# Side-chain swaps in a nanobody against a DUF1844 protein

The target is a DUF1844 domain-containing protein from a candidate division NC10 bacterium.

Target sequence: MPEEPKGGGGTEQAGEAGPADFSQFVLMLASAALIHLGALADPTGRGIEQDPEQARRTIDILTLLQAKTAGNLSPDEAALLERLLHDLRMRYLKAIGHLKGTPP

Starting nanobody, numbered sequentially along the chain: QVQLQESGGGLVQAGGSLRLSCAVSGSISYVVRVGWYRQAPGKQREFVASILNGVNTYYRDSVKGRFTISRDNAKNTVYLQMNSLKPEDTAVYYCNAHRLVLEGGLTVPEYWGQGTQVTVSS

Backbone model:
Amino acid sequence: MPEEPKGGGGTEQAGEAGPADFSQFVLMLASAALIHLGALADPTGRGIEQDPEQARRTIDILTLLQAKTAGNLSPDEAALLERLLHDLRMRYLKAIGHLKGTPP
Amino acid sequence: QVQLQESGGGLVQAGGSLRLSCAVSGSISYVVRVGWYRQAPGKQREFVASILNGVNTYYRDSVKGRFTISRDNAKNTVYLQMNSLKPEDTAVYYCNAHRLVLEGGLTVPEYWGQGTQVTVSS
């Protein structure tokens, strides 16, 4: 989790959200996966289609980050990454039909 | 909660330019997408442009090359620069934002502004 002023859902000042914040970097990747899973509306509507394979590739990148950063994350950062990976994997499995009878 | 306030609409002649602003305030942590939609009378609301994570930009085909979306992180404001305006661009323009919320599982709530009228005369 980012510092309390940033990660608490509060108002942020100019210059916050620098790309070096690990939590923000993870959320950027999660948003890309969510677009490919149809959970975050893609701007072109017609031109951006759900692509579970691209979402899976992004989930694999997040999995690699979790492994490479093991032991080096704050408790809040580790919890964020763990929760995001869990939710993204569940959304991915639903998208390809492994958790419901609905075909992909 | 996230509040969105649009400004910059008005009346302009065909071929003219306007710049719309969307000021984003409130609980703005993890706002990952800000965009513009428009709705002409009797038509469905349609996508115009968006910016993802303050970096990646997307446009409806009919406005590509004429409209530019950008973000001023210092002001938490997203702009839509509209050039070479045509009468068919006449509509109410709405600002839209998506936020990631992790409490109780991952959700992606959506927020809308009140809209600003753009009228392009021939």

None of these nanobodies has been made or assayed, so all structures and binding effects are computed predictions.

1. L106R, in CDR3, leaves predicted affinity about the same. Leu106 lies against target Leu34, Leu84 and Asp87, with backbone hydrogen bonds to Asp87 and Arg91. Arginine keeps only the Arg91 bond, and binder Leu52 and Leu102 also lose contacts as the pose shifts. New backbone bonds from binder Glu103 and Gly105 to target Asp87 and Arg91 may compensate. The starting design remains the current lead.

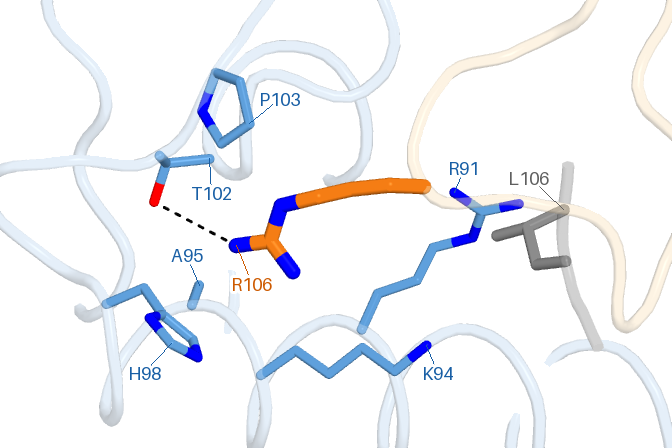
L106R near target Arg91, Lys94 and Ala95, with the old binder laid onto the new pose (old side chain gray, new one orange, target residues blue). Here and below, any dashes link polar atoms that lie close in one sampled model; the text counts only contacts that most of the models share.

2. Y58F with H98Y makes no real difference in silico. In CDR2, Phe58 stays on target Pro43 but trades Ile48 for Thr44. In CDR3, Tyr98 keeps the histidine's contact with target Leu40 and adds Ala41. The pose moves and binder Leu102 leaves target Leu80, so gains and losses may cancel. Neither swap is kept.

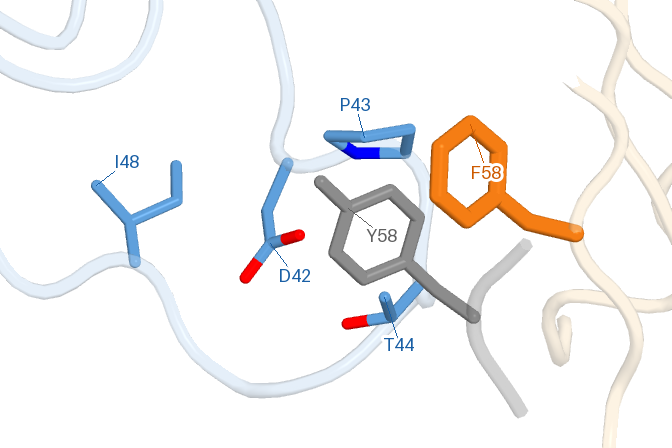
Y58F with target Asp42, Pro43, Thr44 and Ile48.

3. S27N with S29F, both in CDR1, is predicted to leave binding essentially unchanged. Binder position 27 has no stable contact before or after. Phe29, unlike the serine, reaches target Ser23 and Gln24 in a shifted pose and forms a backbone hydrogen bond to Gln24. The added contact brings no net benefit, and the current lead stays.

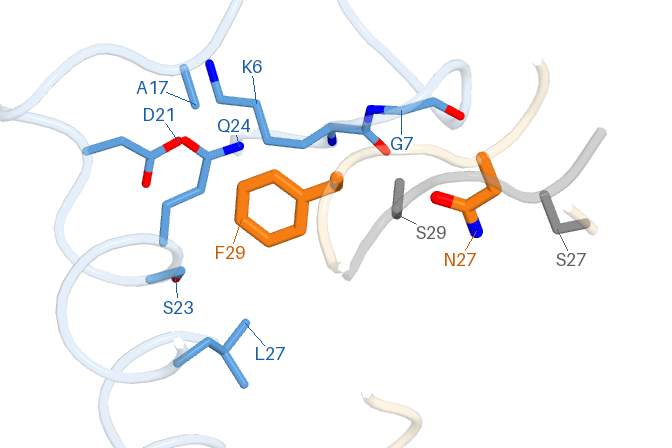
S29F and S27N near target Ser23, Gln24 and Leu27.

4. S29K with H98Y outperforms the starting design in silico. Lys29, like the serine, has no lasting hold on the target, while Tyr98 again covers target Ala41 as well as Leu40, and the pose adjusts. A larger ring on this nonpolar stretch of loop is a plausible benefit. However, H98Y was also in the neutral variant 2, so neither swap can take the credit alone. This pair becomes the current lead.

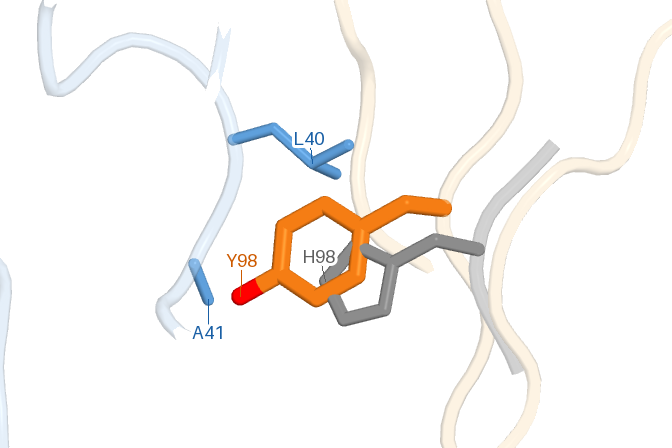
H98Y beside target Leu40 and Ala41.

5. S50L, in CDR2, gives a large predicted loss. Ser50 hydrogen-bonds to the backbone of target Pro43. Leucine touches that proline but has no hydroxyl to make the bond, and in the altered pose binder Tyr98 loses target Ala41. The site probably needs something small and polar, with leucine's bulk crowding the loop. Ser50 stays.

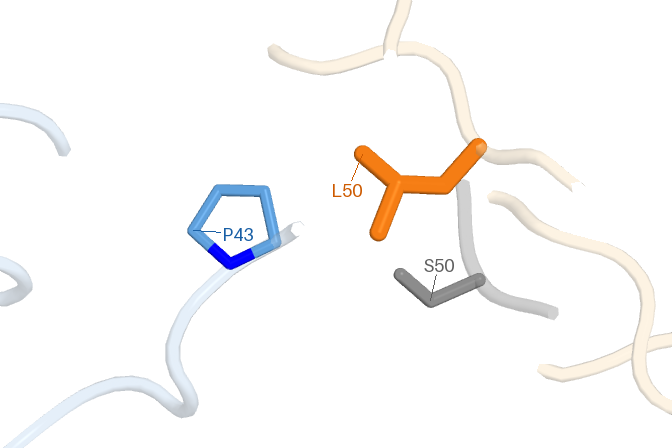
S50L next to target Pro43.

6. R33T with Y58F is predicted to boost binding. In the current lead, CDR1's Arg33 hydrogen-bonds to the backbone of target Asp42 and Pro43, whereas threonine only grazes Leu40. Phe58 sits on target Pro43 and Thr44 just as the tyrosine did. The contacts don't explain the gain, though burying a long, charged arginine may have cost more than its bonds repaid. Both swaps are carried forward.

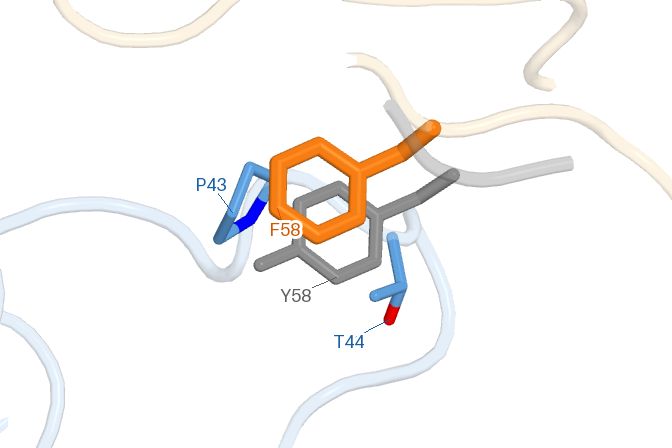
Y58F against target Pro43 and Thr44.

7. With N53S and E103R together, predicted affinity decreases sharply. CDR2's Asn53 rests on target Met28 and hydrogen-bonds to Ser31, and the shorter serine keeps only the Met28 contact. CDR3's Glu103 brushes target Arg83, while arginine there finds no steady partner. The lost bond and a positive charge near Arg83 could both contribute, and a new contact between binder Val32 and target Leu27 doesn't rescue the pair. Both are dropped.

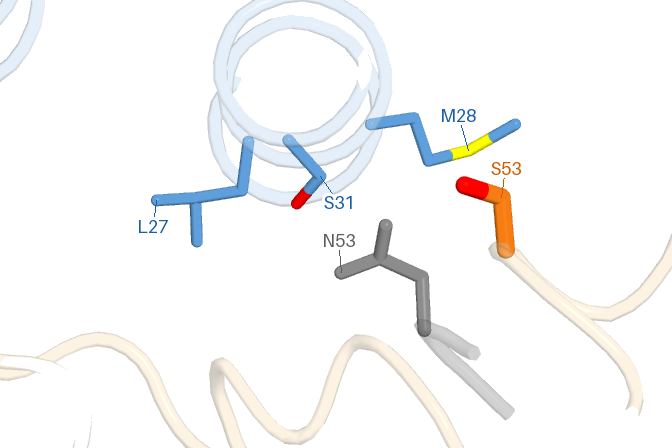
N53S near target Leu27, Met28 and Ser31.

8. L52I with L102Y underperforms by a wide margin in silico. In the current lead, CDR2's Leu52 lightly contacts target Ser31, Ile35 and Pro43. CDR3's Leu102 nestles against target Leu80 and Leu84, with a backbone bond to Arg83. The variant can't be placed reliably on the target, so its contacts are unknown. Tyrosine may be too large for that helical surface, but the branching of Ile52 could also be responsible. Both leucines stay.

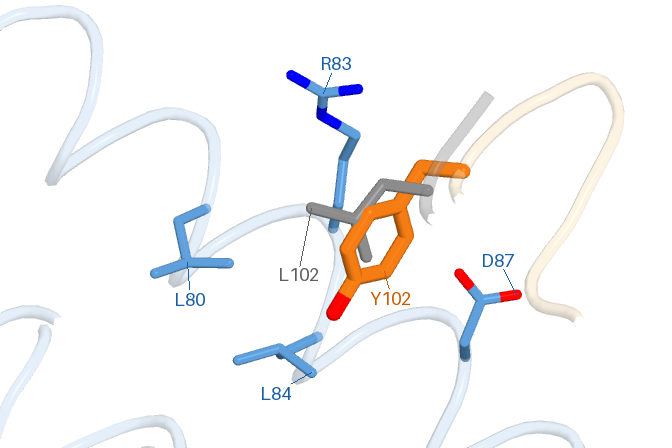
L102Y with target Leu80, Arg83, Leu84 and Asp87.

9. F58T is expected to reduce affinity. The phenylalanine ring covers target Pro43 and Thr44, while threonine hardly reaches Thr44. As the pose shifts, binder Leu52 gains target Ser31, but framework Phe47 loses target Gly45 and Ser50 loses its bond to Pro43. Aromatic rings pair well with proline, and this one likely helps hold the loop in place for its neighbors. Phe58 is retained.

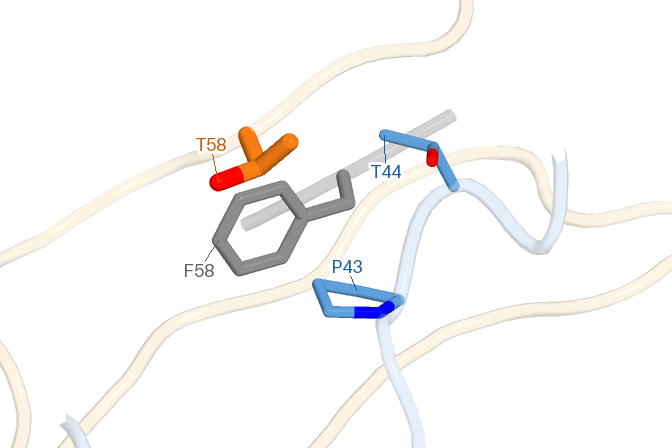
F58T beside target Pro43 and Thr44.

10. Y30W, in CDR1, is predicted to diminish binding. Tyrosine and tryptophan both lie against target Leu27 and Leu80, so the contacts offer no clear reason. The pose does move, which may mean the larger ring fits only by displacing the binder. The current lead keeps Tyr30.

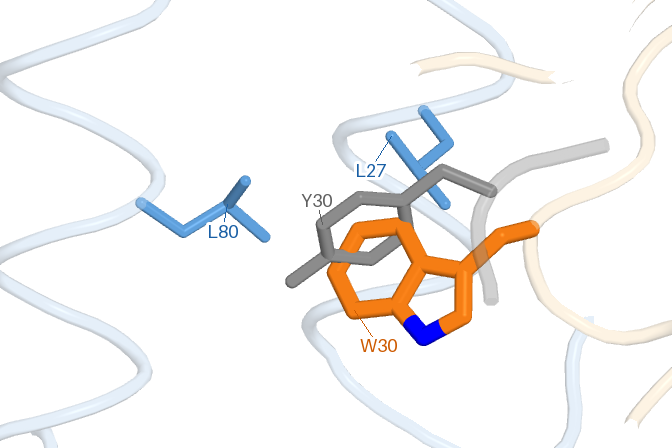
Y30W with target Leu27 and Leu80.

11. T33Q yields a predicted gain. Where threonine only skimmed target Leu40, glutamine hydrogen-bonds to the backbone of Ala41 and lies against Pro43. Binder Leu52 also settles onto target Ile35. The original arginine bonded to this loop too, so glutamine's likely advantage is that it reaches the backbone without bringing a charge into the interface. This variant is now the current lead.

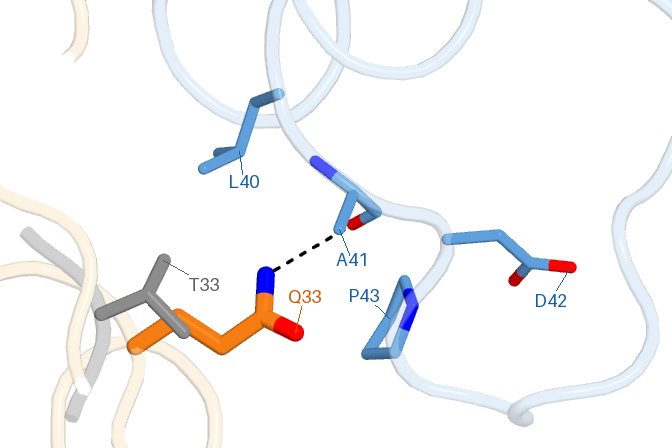
T33Q at the target loop of Leu40, Ala41, Asp42 and Pro43.

12. V32I with E103Y underperforms the current lead in silico. In CDR1, Ile32 contacts target Leu40 as valine did, and Tyr103 is as marginal at target Arg83 as the glutamate. The extra bulk finds no new partner, while binder Leu52 loses target Ile35. Crowding by the isoleucine is possible, but the two effects can't be separated. Neither swap is kept.

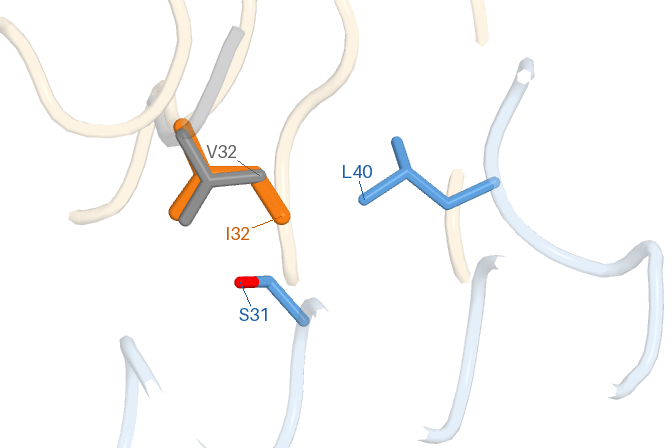
V32I near target Ser31 and Leu40.

13. Y98F is neutral for predicted binding. Despite a change in pose, phenylalanine covers target Leu40 and Ala41 as tyrosine does. That suggests the ring does the work and the hydroxyl is dispensable. With nothing gained, Tyr98 stays.

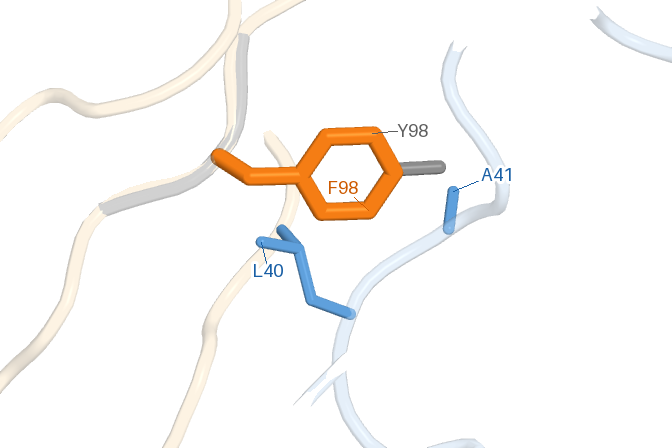
Y98F at target Leu40 and Ala41, with the old binder laid onto the new pose.

14. E103R on its own leaves predicted affinity about level. Both glutamate and arginine make only glancing contact with target Arg83. Since reversing the charge matters so little, Glu103 probably forms no important ion pair, and this swap alone is unlikely to explain variant 7. The current lead is unchanged.

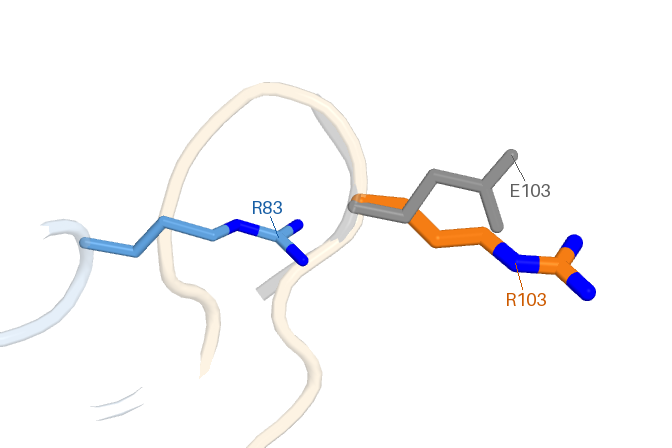
E103R near target Arg83, with the old binder laid onto the new pose.

15. N53S on its own is a predicted loss. Serine again keeps the contact with target Met28 and gives up the hydrogen bond to Ser31, presumably because it is too short. This points to Asn53 as part of the explanation for variant 7, although that drop was larger and came from an earlier lead. Asn53 stays.

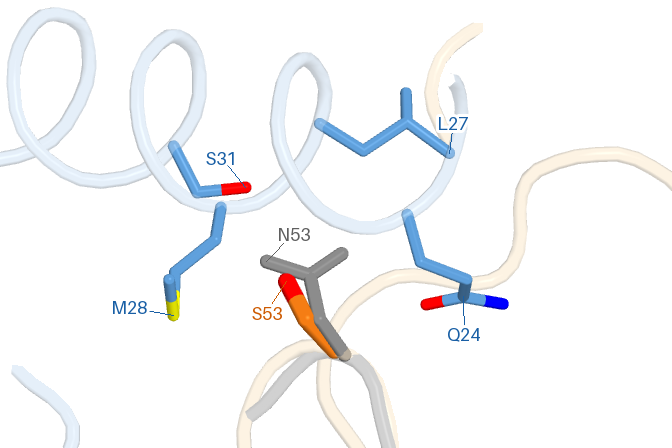
N53S near target Met28 and Ser31, with the old binder laid onto the new pose.

16. I28L with L52F is expected to reduce affinity. Binder position 28, in CDR1, stays clear of the target either way. Phe52 extends the leucine's contact with target Ile35 to Ser31 and Pro43. Elsewhere, though, binder Tyr30 leaves target Leu80, binder Leu100 leaves target Leu34, and framework Asp61 loses its salt bridge to target Arg46. The ring may act as a wedge, though I28L could also reshape CDR1. The pair is discarded.

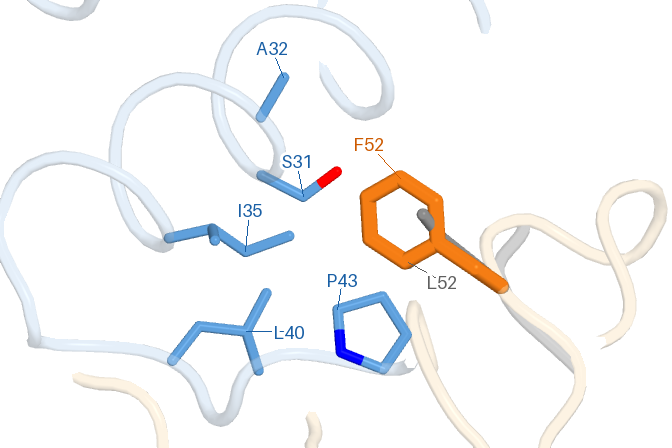
L52F among target Ser31, Ile35 and Pro43, with the old binder laid onto the new pose.

17. N53S with P109K lowers predicted affinity. Ser53 once more touches target Met28 without bonding to Ser31. Neither proline nor lysine at CDR3 position 109 holds the target, yet the pose shifts, and binder Tyr30, Leu102 and Val108 lose target Leu80, Leu84 and Leu40, respectively. Removing the proline may loosen CDR3, but N53S is already unfavorable alone. The current lead stands.

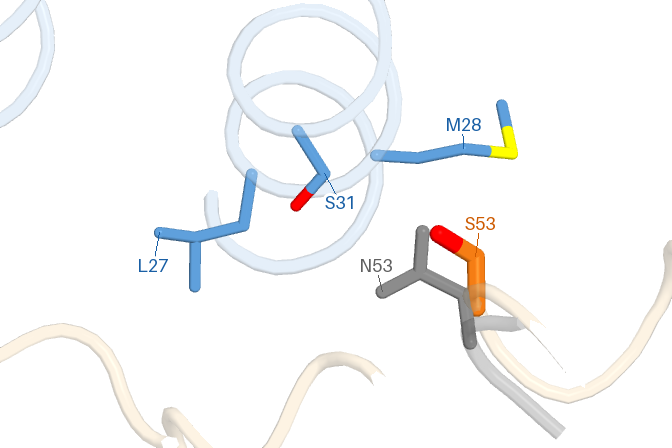
N53S with target Leu27, Met28 and Ser31.

18. S27L with L106N is predicted to diminish binding greatly. Binder position 27 still makes no stable contact. Asn106 keeps the backbone bond to target Arg91 but gives up the leucine's contacts with Leu34, Leu84 and Asp87. Binder Leu102 now leans on target Arg83 but loses its backbone bond there. Lost nonpolar packing is a plausible cause, though S27L isn't ruled out. Arg106 shed the same contacts in variant 1 without penalty, but the compensating bonds seen there don't appear here. Both swaps are dropped.

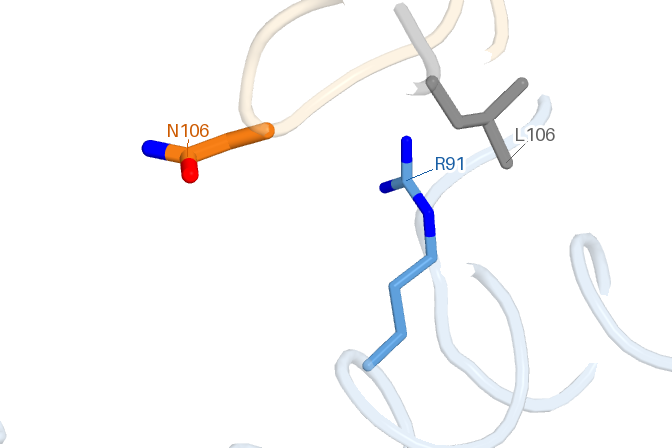
L106N near target Arg91, with the old binder laid onto the new pose.

The best design overall is variant 11, which carries S29K, R33Q, Y58F and H98Y relative to the start. It far outperforms the starting nanobody in silico, and its interface is modelled with confidence.

Final sequence: QVQLQESGGGLVQAGGSLRLSCAVSGSIKYVVQVGWYRQAPGKQREFVASILNGVNTFYRDSVKGRFTISRDNAKNTVYLQMNSLKPEDTAVYYCNAYRLVLEGGLTVPEYWGQGTQVTVSS

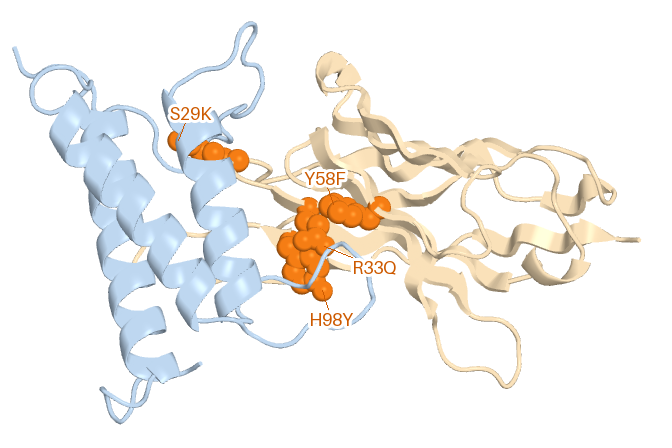
The whole final complex, with the target pale blue, the binder pale orange and side chains that differ from the start as orange spheres.

Along the target's loop from Leu40 to Arg46, the predictions favor aromatic cover combined with neutral hydrogen bonds to the backbone. That means a ring at binder position 58 over Pro43 and Thr44, and tyrosine or phenylalanine at 98 over Leu40 and Ala41. Binder Gln33 and a small Ser50 supply the bonds. Binder Val32, Phe47, Val108 and the Asp61 salt bridge also hold this loop, though none was varied alone.

On the target's helices, the predictions favor binder Asn53 for its bond to Ser31, and Tyr30 against Leu27 and Leu80. Leucines at binder positions 52, 100, 102 and 106 meet the nonpolar surface of target Ile35, Leu34, Leu80 and Leu84, while the CDR3 backbone bonds to Arg83, Asp87 and Arg91. The evidence for those leucines is weaker, because 100 was never changed, the losses at the others came from paired swaps, and 106 tolerated arginine. The charge at binder position 103 appears to matter little.

The predictions argue against a bulky nonpolar residue at binder position 50, tryptophan at 30, and shorter side chains at 53 or 58. They also counsel caution about enlarging 32, 52 or 102, since a bigger side chain can cost contacts elsewhere in the interface.